# Side-chain swaps in an antibody against a Paracoccus lysozyme inhibitor domain protein

The target is a C-type lysozyme inhibitor domain-containing protein from Paracoccus.

Target sequence: MRIALPALLLCLPAMAAHAESKTFTRTYACPNDMAFQAAFINAGDESFAVVTSDGHLVPLTIAVSGSGARYVSADGAVELWTKGPAATLGVRGENGDVMQTEECREMEPGTLPG

Starting antibody Fv, numbered sequentially along each chain: VH: QVQLQESGPGLVKPSETLSLTCTVSGFPLIGITVHWVRQAPGKGLEWLGVITSSGKPTYNTPFTSRLTISVDTSKNQFSLKLSSVTAADTAVYYCARAFSTPLDHWGQGTLVTVSS VL: EIVLTQSPDFQSVTPKEKVTITCRASQSVSNRLHWYQQKPDQSPKLLIKHASTLASGIPSRFSGSGSGTDFTLTINSLEAEDAATYYCQQDLNYPWTFGQGTKLEIK

Co-folded model of the target and the binder:
């Protein structure tokens, strides 16, 4: 008859938590026939996204937000904001130029963009 | 600042090829399309076609046999070629950008005259 | 192809009066209808996007309304600088199309 030792459980949990990364992909359909994809990478305390549209890849790092998740490129020019199944992609040019999608919605897994 | 600027020869002989370049600056190209629109003197606006920053063009139907739109992203340049031109192709040619929709920035336009 | 028909083609108007321009689409374009202003010898400038949203930097005397097939651009108190040609444009389907234009002049 094996007796489980509670101390063994306490010794391992931090190591097991650090070994796991979560990655997943979403396809977003936007109004006006725009679509883009994002890969999300959660590794411990760090979260990243990679956005692609028309073969351009832009890596993003999670940033402070009041609601949902916000990811920003290193130069601040590209921003992805997500909340539940909704997302908004923003692109900034020079001198206050801002381009932003309306609200995009995640597509079902395995659905090809339009 | 955000800028689009058309350039090319102002005079083209009939039956030859009209060739224009749109040079863009001040914004990232992810999600951007560049559109070509022309306006004959005293007339309205005519949409010619569009290209994605990855180089996928779509042309207005009357132009599918004569129009080529291309991009060189390393130079931030979008190009238009219209072959076999006639006097009916005399117009101001504009490039304009869209982030999906609408056309929120336009170049200054360049007049191309088709004349012998 | 979606045809946009504007009315009127031309209008001579007195400053400070209200001006209304209409655009009718040959089939529904939902809210995918935009308005541009073109002053003489200038490129078009976006005024109204998606039927009713004012573009950045556009004075509040401009407004847009409508959906589907019938759209209206309104200038609530015309100023001399508003003398221009106005175009509606749809982008629901390729090819993208423009209305024939409405020219406004000052009396």

All structures and binding effects described here are predictions, and none is an experimental finding.

## Design 1: heavy-chain S100L

Heavy-chain S100, in CDR-H3, rests against target M34. Is the S100L variant predicted to retain, exceed or fall short of the binding of the starting antibody, our reference?

Result: It falls far short. No reliable bound structure emerges, so its contacts are unknown. Leucine suits a methionine neighbour chemically, but may be too bulky here.

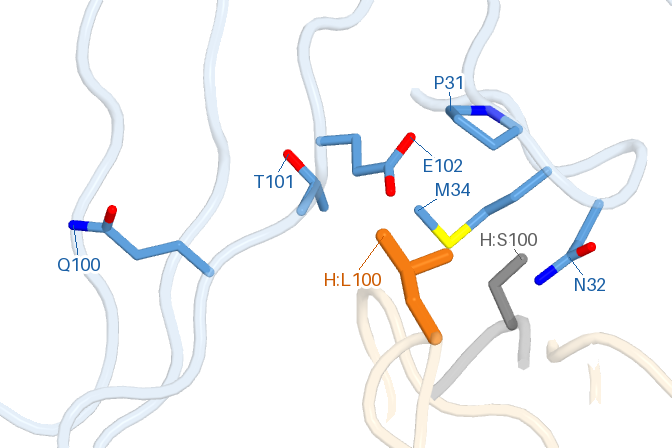
Heavy-chain S100L, with the old side chain in gray, the new one in orange, and target residues including P31, N32 and M34 in blue. Here and below, any dashes link polar atoms that lie close in one sampled model; only those that persist from model to model count as bonds in the text.

## Design 2: heavy-chain S54K

In CDR-H2, heavy-chain S54 lies against D54 in a target loop. Would you expect S54K to make the antibody stick better?

Result: No, predicted binding is much worse, and the reference stands. The variant cannot be placed with confidence. Lysine beside aspartate looks attractive, but its length may prevent the charges from pairing.

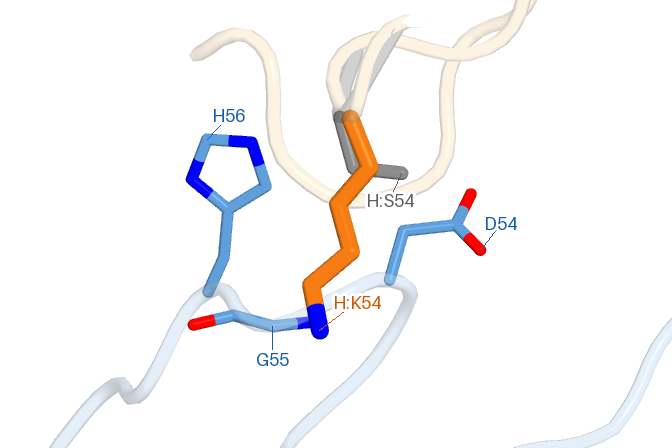
Heavy-chain S54K, laid onto the reference pose near target D54, G55 and H56.

## Design 3: heavy-chain R97K

Heavy-chain R97, in CDR-H3, forms a salt bridge with target D97 and touches target M99. Is R97K predicted to be a gain-of-affinity swap?

Result: No, computed affinity drops sharply, so arginine stays. The binding arrangement becomes uncertain. Lysine keeps the charge, which suggests that arginine's reach or its flat guanidinium group matters in this reference.

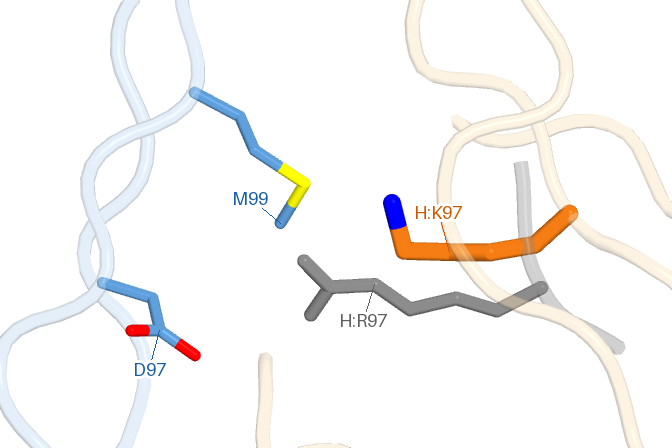
Heavy-chain R97K beside target D97 and M99.

## Design 4: heavy-chain P28D

Heavy-chain P28, in CDR-H1, sits against V91 on a target strand. Would you label P28D a gain, a loss or neutral for binding?

Result: A large predicted loss, and proline is kept. There is no dependable structure to inspect. Aspartate probably pays for bringing a charge beside valine, and the loop may also miss proline's rigidity.

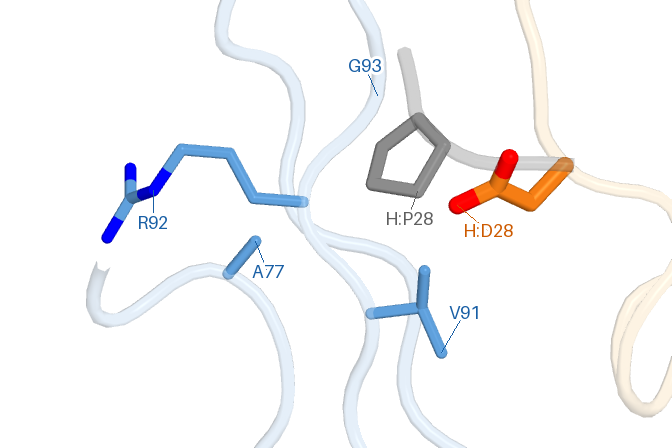
Heavy-chain P28D with target A77, V91, R92 and G93.

## Design 5: heavy-chain S54Y

This swap puts an aromatic ring in place of heavy-chain S54, the CDR-H2 neighbour of target D54. True or false: S54Y strengthens predicted binding?

Result: False; modelled binding weakens, and serine remains. The complex is again uncertain. Tyrosine and lysine differ chemically but are both much larger than serine, so limited room is a plausible shared explanation.

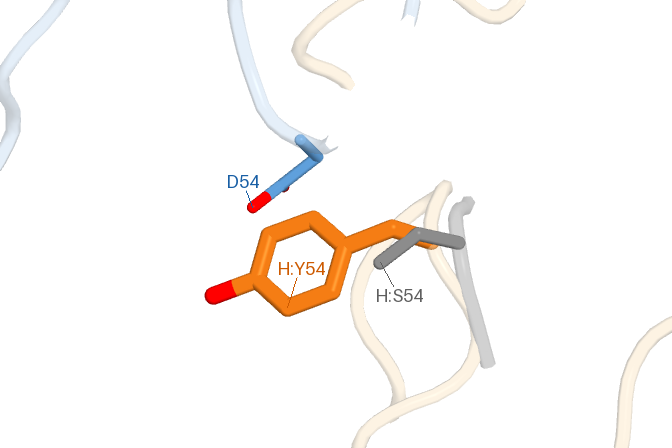
Heavy-chain S54Y, superimposed on the reference pose beside target D54.

## Design 6: heavy-chain I32M

Heavy-chain I32, in CDR-H1, makes a nonpolar contact with target M99. Does I32M retain, exceed or fall short of the reference's binding?

Result: It is predicted to fall far short and is set aside. No trustworthy contacts can be assigned. Methionine is also hydrophobic, but its flexible chain may not reproduce the shape of branched isoleucine.

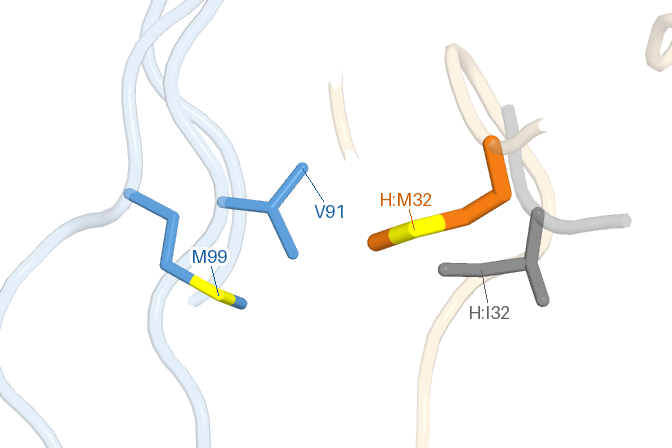
Heavy-chain I32M near target V91 and M99.

## Design 7: heavy-chain I32T

The same heavy-chain I32, against target M99, now becomes threonine, which also branches next to the backbone. In your view, does I32T help the antibody hold on?

Result: No, computed binding is far worse, with no clear docking arrangement. Isoleucine stays. Taken together, the two swaps suggest that this reference needs both its shape and its nonpolar bulk.

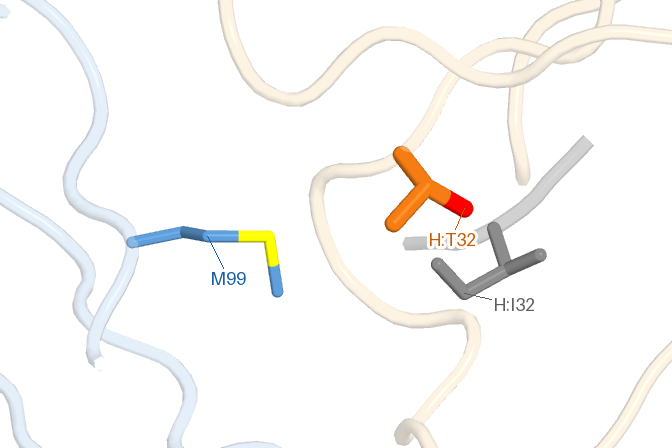
Heavy-chain I32T next to target M99.

## Design 8: heavy-chain S53P and S100A

Heavy-chain S53, in CDR-H2, only grazes target D54 and H56, while heavy-chain S100 meets target M34. Do S53P and S100A together raise affinity?

Result: No, they greatly reduce predicted affinity, and neither is kept. The bound geometry is unresolved. Proline might distort CDR-H2, or alanine might remove a useful hydroxyl, but the pair does not tell us which swap is responsible.

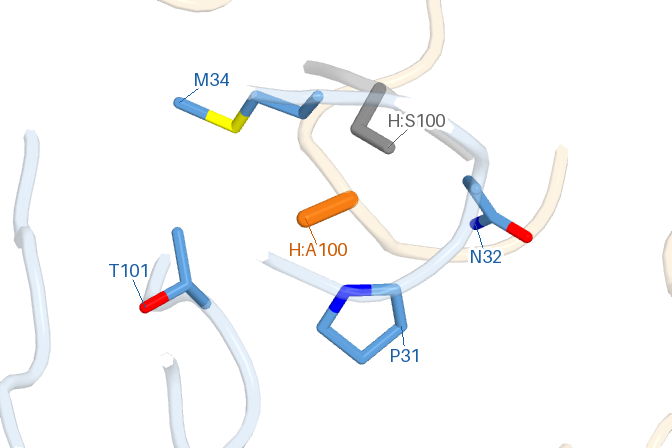
Heavy-chain S100A with target P31, N32, M34 and T101.

## Design 9: heavy-chain F27S and light-chain R32N

Heavy-chain F27, in CDR-H1, brushes target G93, D97 and M99. Light-chain R32, in CDR-L1, hydrogen-bonds to target N32. Is combining F27S with R32N a gain, a loss or neutral?

Result: A large loss in modelled binding, leaving the reference unchanged. No convincing complex is found. Removing the ring could loosen CDR-H1, and the shorter asparagine could miss its partner; either or both may contribute.

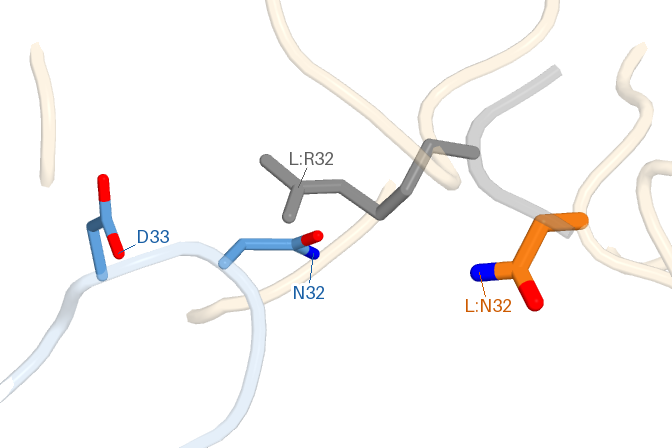
Light-chain R32N near target N32 and D33.

## Design 10: heavy-chain D104Y

Heavy-chain D104, in CDR-H3, has only marginal contact with target M99. True or false: D104Y strengthens binding?

Result: True, predicted binding improves, and this design becomes the reference. Heavy-chain Y104 lies against target M99 and hydrogen-bonds to the backbone of target Q100. An aromatic ring probably suits the methionine better than a carboxylate does.

Contacts also shift elsewhere, so the benefit may not be purely local. Heavy-chain F27 settles against target V91, R92 and G93. Meanwhile, heavy-chain Q1 loses its backbone hydrogen bond to target E94, and heavy-chain V2 and I32 lose their packing against target D97 and M99, respectively.

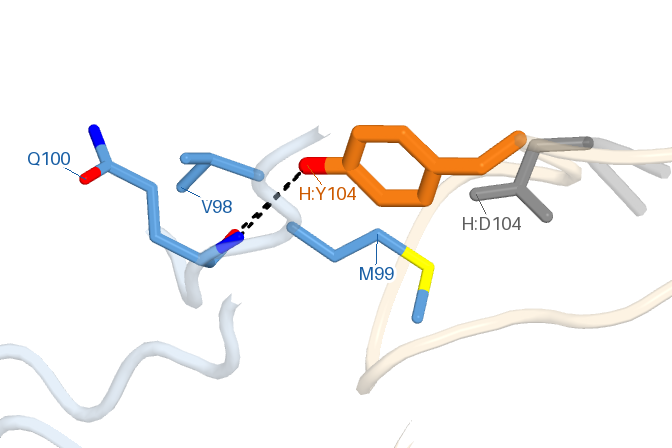
Heavy-chain D104Y beside target V98, M99 and Q100.

## Design 11: heavy-chain I30E

In the new reference, heavy-chain I30 of CDR-H1 nestles among target V51, T52, S53, H56 and V58. Does I30E retain, exceed or fall short of that design's binding?

Result: It falls far short in the prediction and is discarded. Its placement is unreliable, but a likely cost is burying a charge near two valines, away from water.

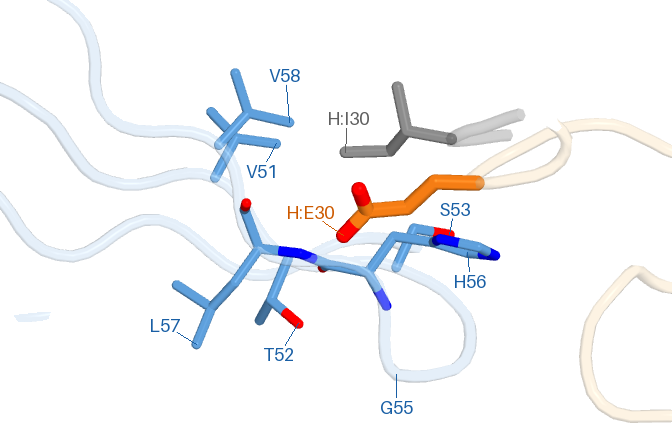
Heavy-chain I30E, overlaid on the reference pose among target residues including V51, S53, H56 and V58.

## Design 12: heavy-chain Y104F

Heavy-chain Y104 touches target M99 and hydrogen-bonds to the target Q100 backbone. Would you say that Y104F, which removes the hydroxyl, makes the antibody stick better?

Result: No, predicted binding stays roughly where it is, and the reference keeps tyrosine. Phenylalanine preserves the contact with target M99 without the hydrogen bond. This suggests that the ring supplies most of the benefit.

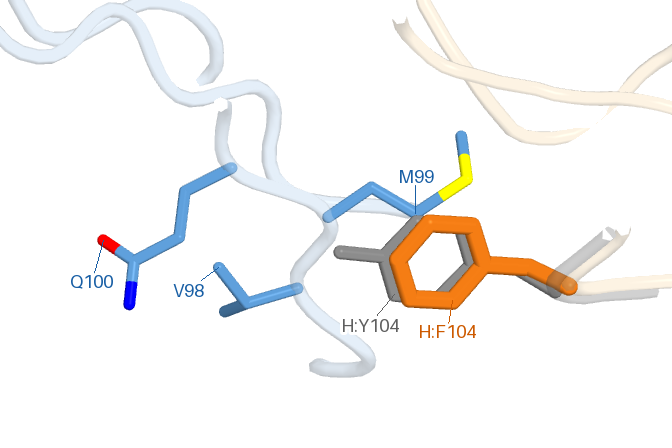
Heavy-chain Y104F with target V98, M99 and Q100.

## Design 13: heavy-chain I30L and Y104W

Heavy-chain I30 contacts target V51, T52, S53, H56 and V58, while heavy-chain Y104 engages target M99 and Q100. Is I30L with Y104W a gain-of-affinity combination?

Result: Yes, computed affinity improves, and both swaps enter the reference. Heavy-chain L30 meets target S53, H56 and V78, and heavy-chain W104 rests on target M99 without the bond to Q100. Heavy-chain F27 adds a contact with target V98, while heavy-chain H105 loses a hydrogen bond to target D97.

Leucine's different branching may fit better, or tryptophan's broader ring may cover the methionine more fully. Neither swap is tested alone, so neither can take the credit.

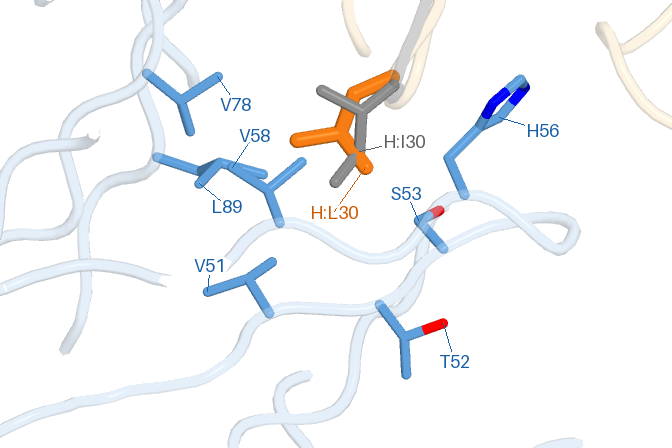
Heavy-chain I30L among target residues including S53, H56, V78 and L89.

## Design 14: heavy-chain G31L

Heavy-chain G31, in CDR-H1, lies just within reach of target M34 and S53. How would you label G31L: gain, loss or neutral?

Result: A predicted loss, so glycine stays. The leucine reaches target M34, F36 and L89, but heavy-chain F99 loses its own contact with M34. The added side chain seems to compete for a surface that CDR-H3 already uses, so its new contacts may come at a price.

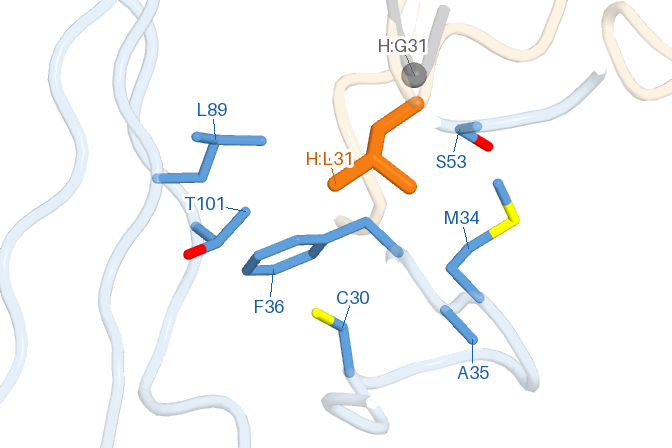
Heavy-chain G31L near target residues including M34, F36, S53 and L89.

## Design 15: heavy-chain L29M

Heavy-chain L29, in CDR-H1, makes only glancing contact with target H56. True or false: L29M strengthens binding?

Result: True, modelled binding improves, and the swap joins the reference. Methionine lies against target H56, while heavy-chain P28 gains contact with target V78 and heavy-chain L30 with target L89. The longer, unbranched side chain may reach the histidine more easily and let its neighbours settle closer.

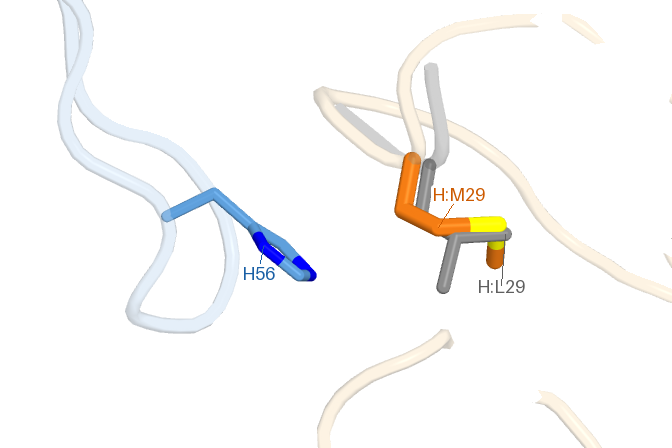
Heavy-chain L29M beside target H56.

## Heavy-chain L29M, I30L and D104W together

The best design overall carries these three changes from the start and is predicted to bind far better than the starting antibody.

Final sequence: VH: QVQLQESGPGLVKPSETLSLTCTVSGFPMLGITVHWVRQAPGKGLEWLGVITSSGKPTYNTPFTSRLTISVDTSKNQFSLKLSSVTAADTAVYYCARAFSTPLWHWGQGTLVTVSS VL: EIVLTQSPDFQSVTPKEKVTITCRASQSVSNRLHWYQQKPDQSPKLLIKHASTLASGIPSRFSGSGSGTDFTLTINSLEAEDAATYYCQQDLNYPWTFGQGTKLEIK

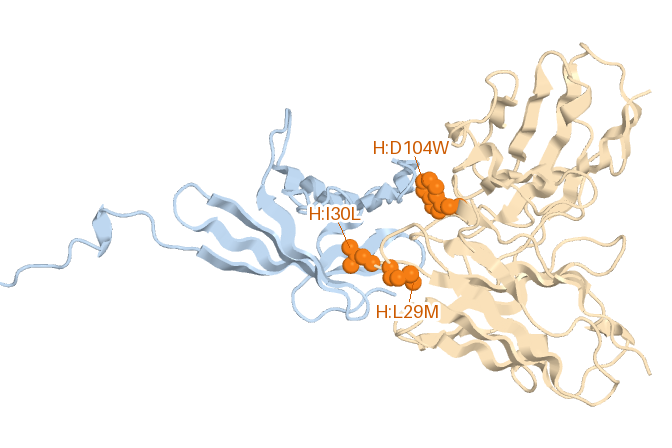
The whole final complex, with the target in pale blue, the antibody in pale orange and the side chains that differ from the start as orange spheres.

## What this target wants from a binder

The predictions favor nonpolar side chains fitted closely to the target's strands. In CDR-H1, heavy-chain F27 and P28 cover the area around target V91, heavy-chain M29 meets target H56, and heavy-chain L30 fills a patch that includes target V51, V78 and L89. In CDR-H3, heavy-chain F99 spans target M34, L89, V91 and M99. An aromatic ring at heavy-chain position 104 is favored against target M99, with little apparent need for a hydrogen bond.

Polar contacts complete the modelled interface. Heavy-chain S53 and S54 hydrogen-bond to target H56 and D54, respectively, and heavy-chain S100 to the backbone of target P31. Light-chain R32 and D91 bond to target N32, and light-chain H50 to target E102.

The predictions also favor keeping heavy-chain I32 and R97, although both are tested only in the starting antibody, and the final model lacks that isoleucine's packing and that arginine's salt bridge. They argue against acidic residues at heavy-chain positions 28 and 30, and against bulky replacements for heavy-chain G31, S54 and S100.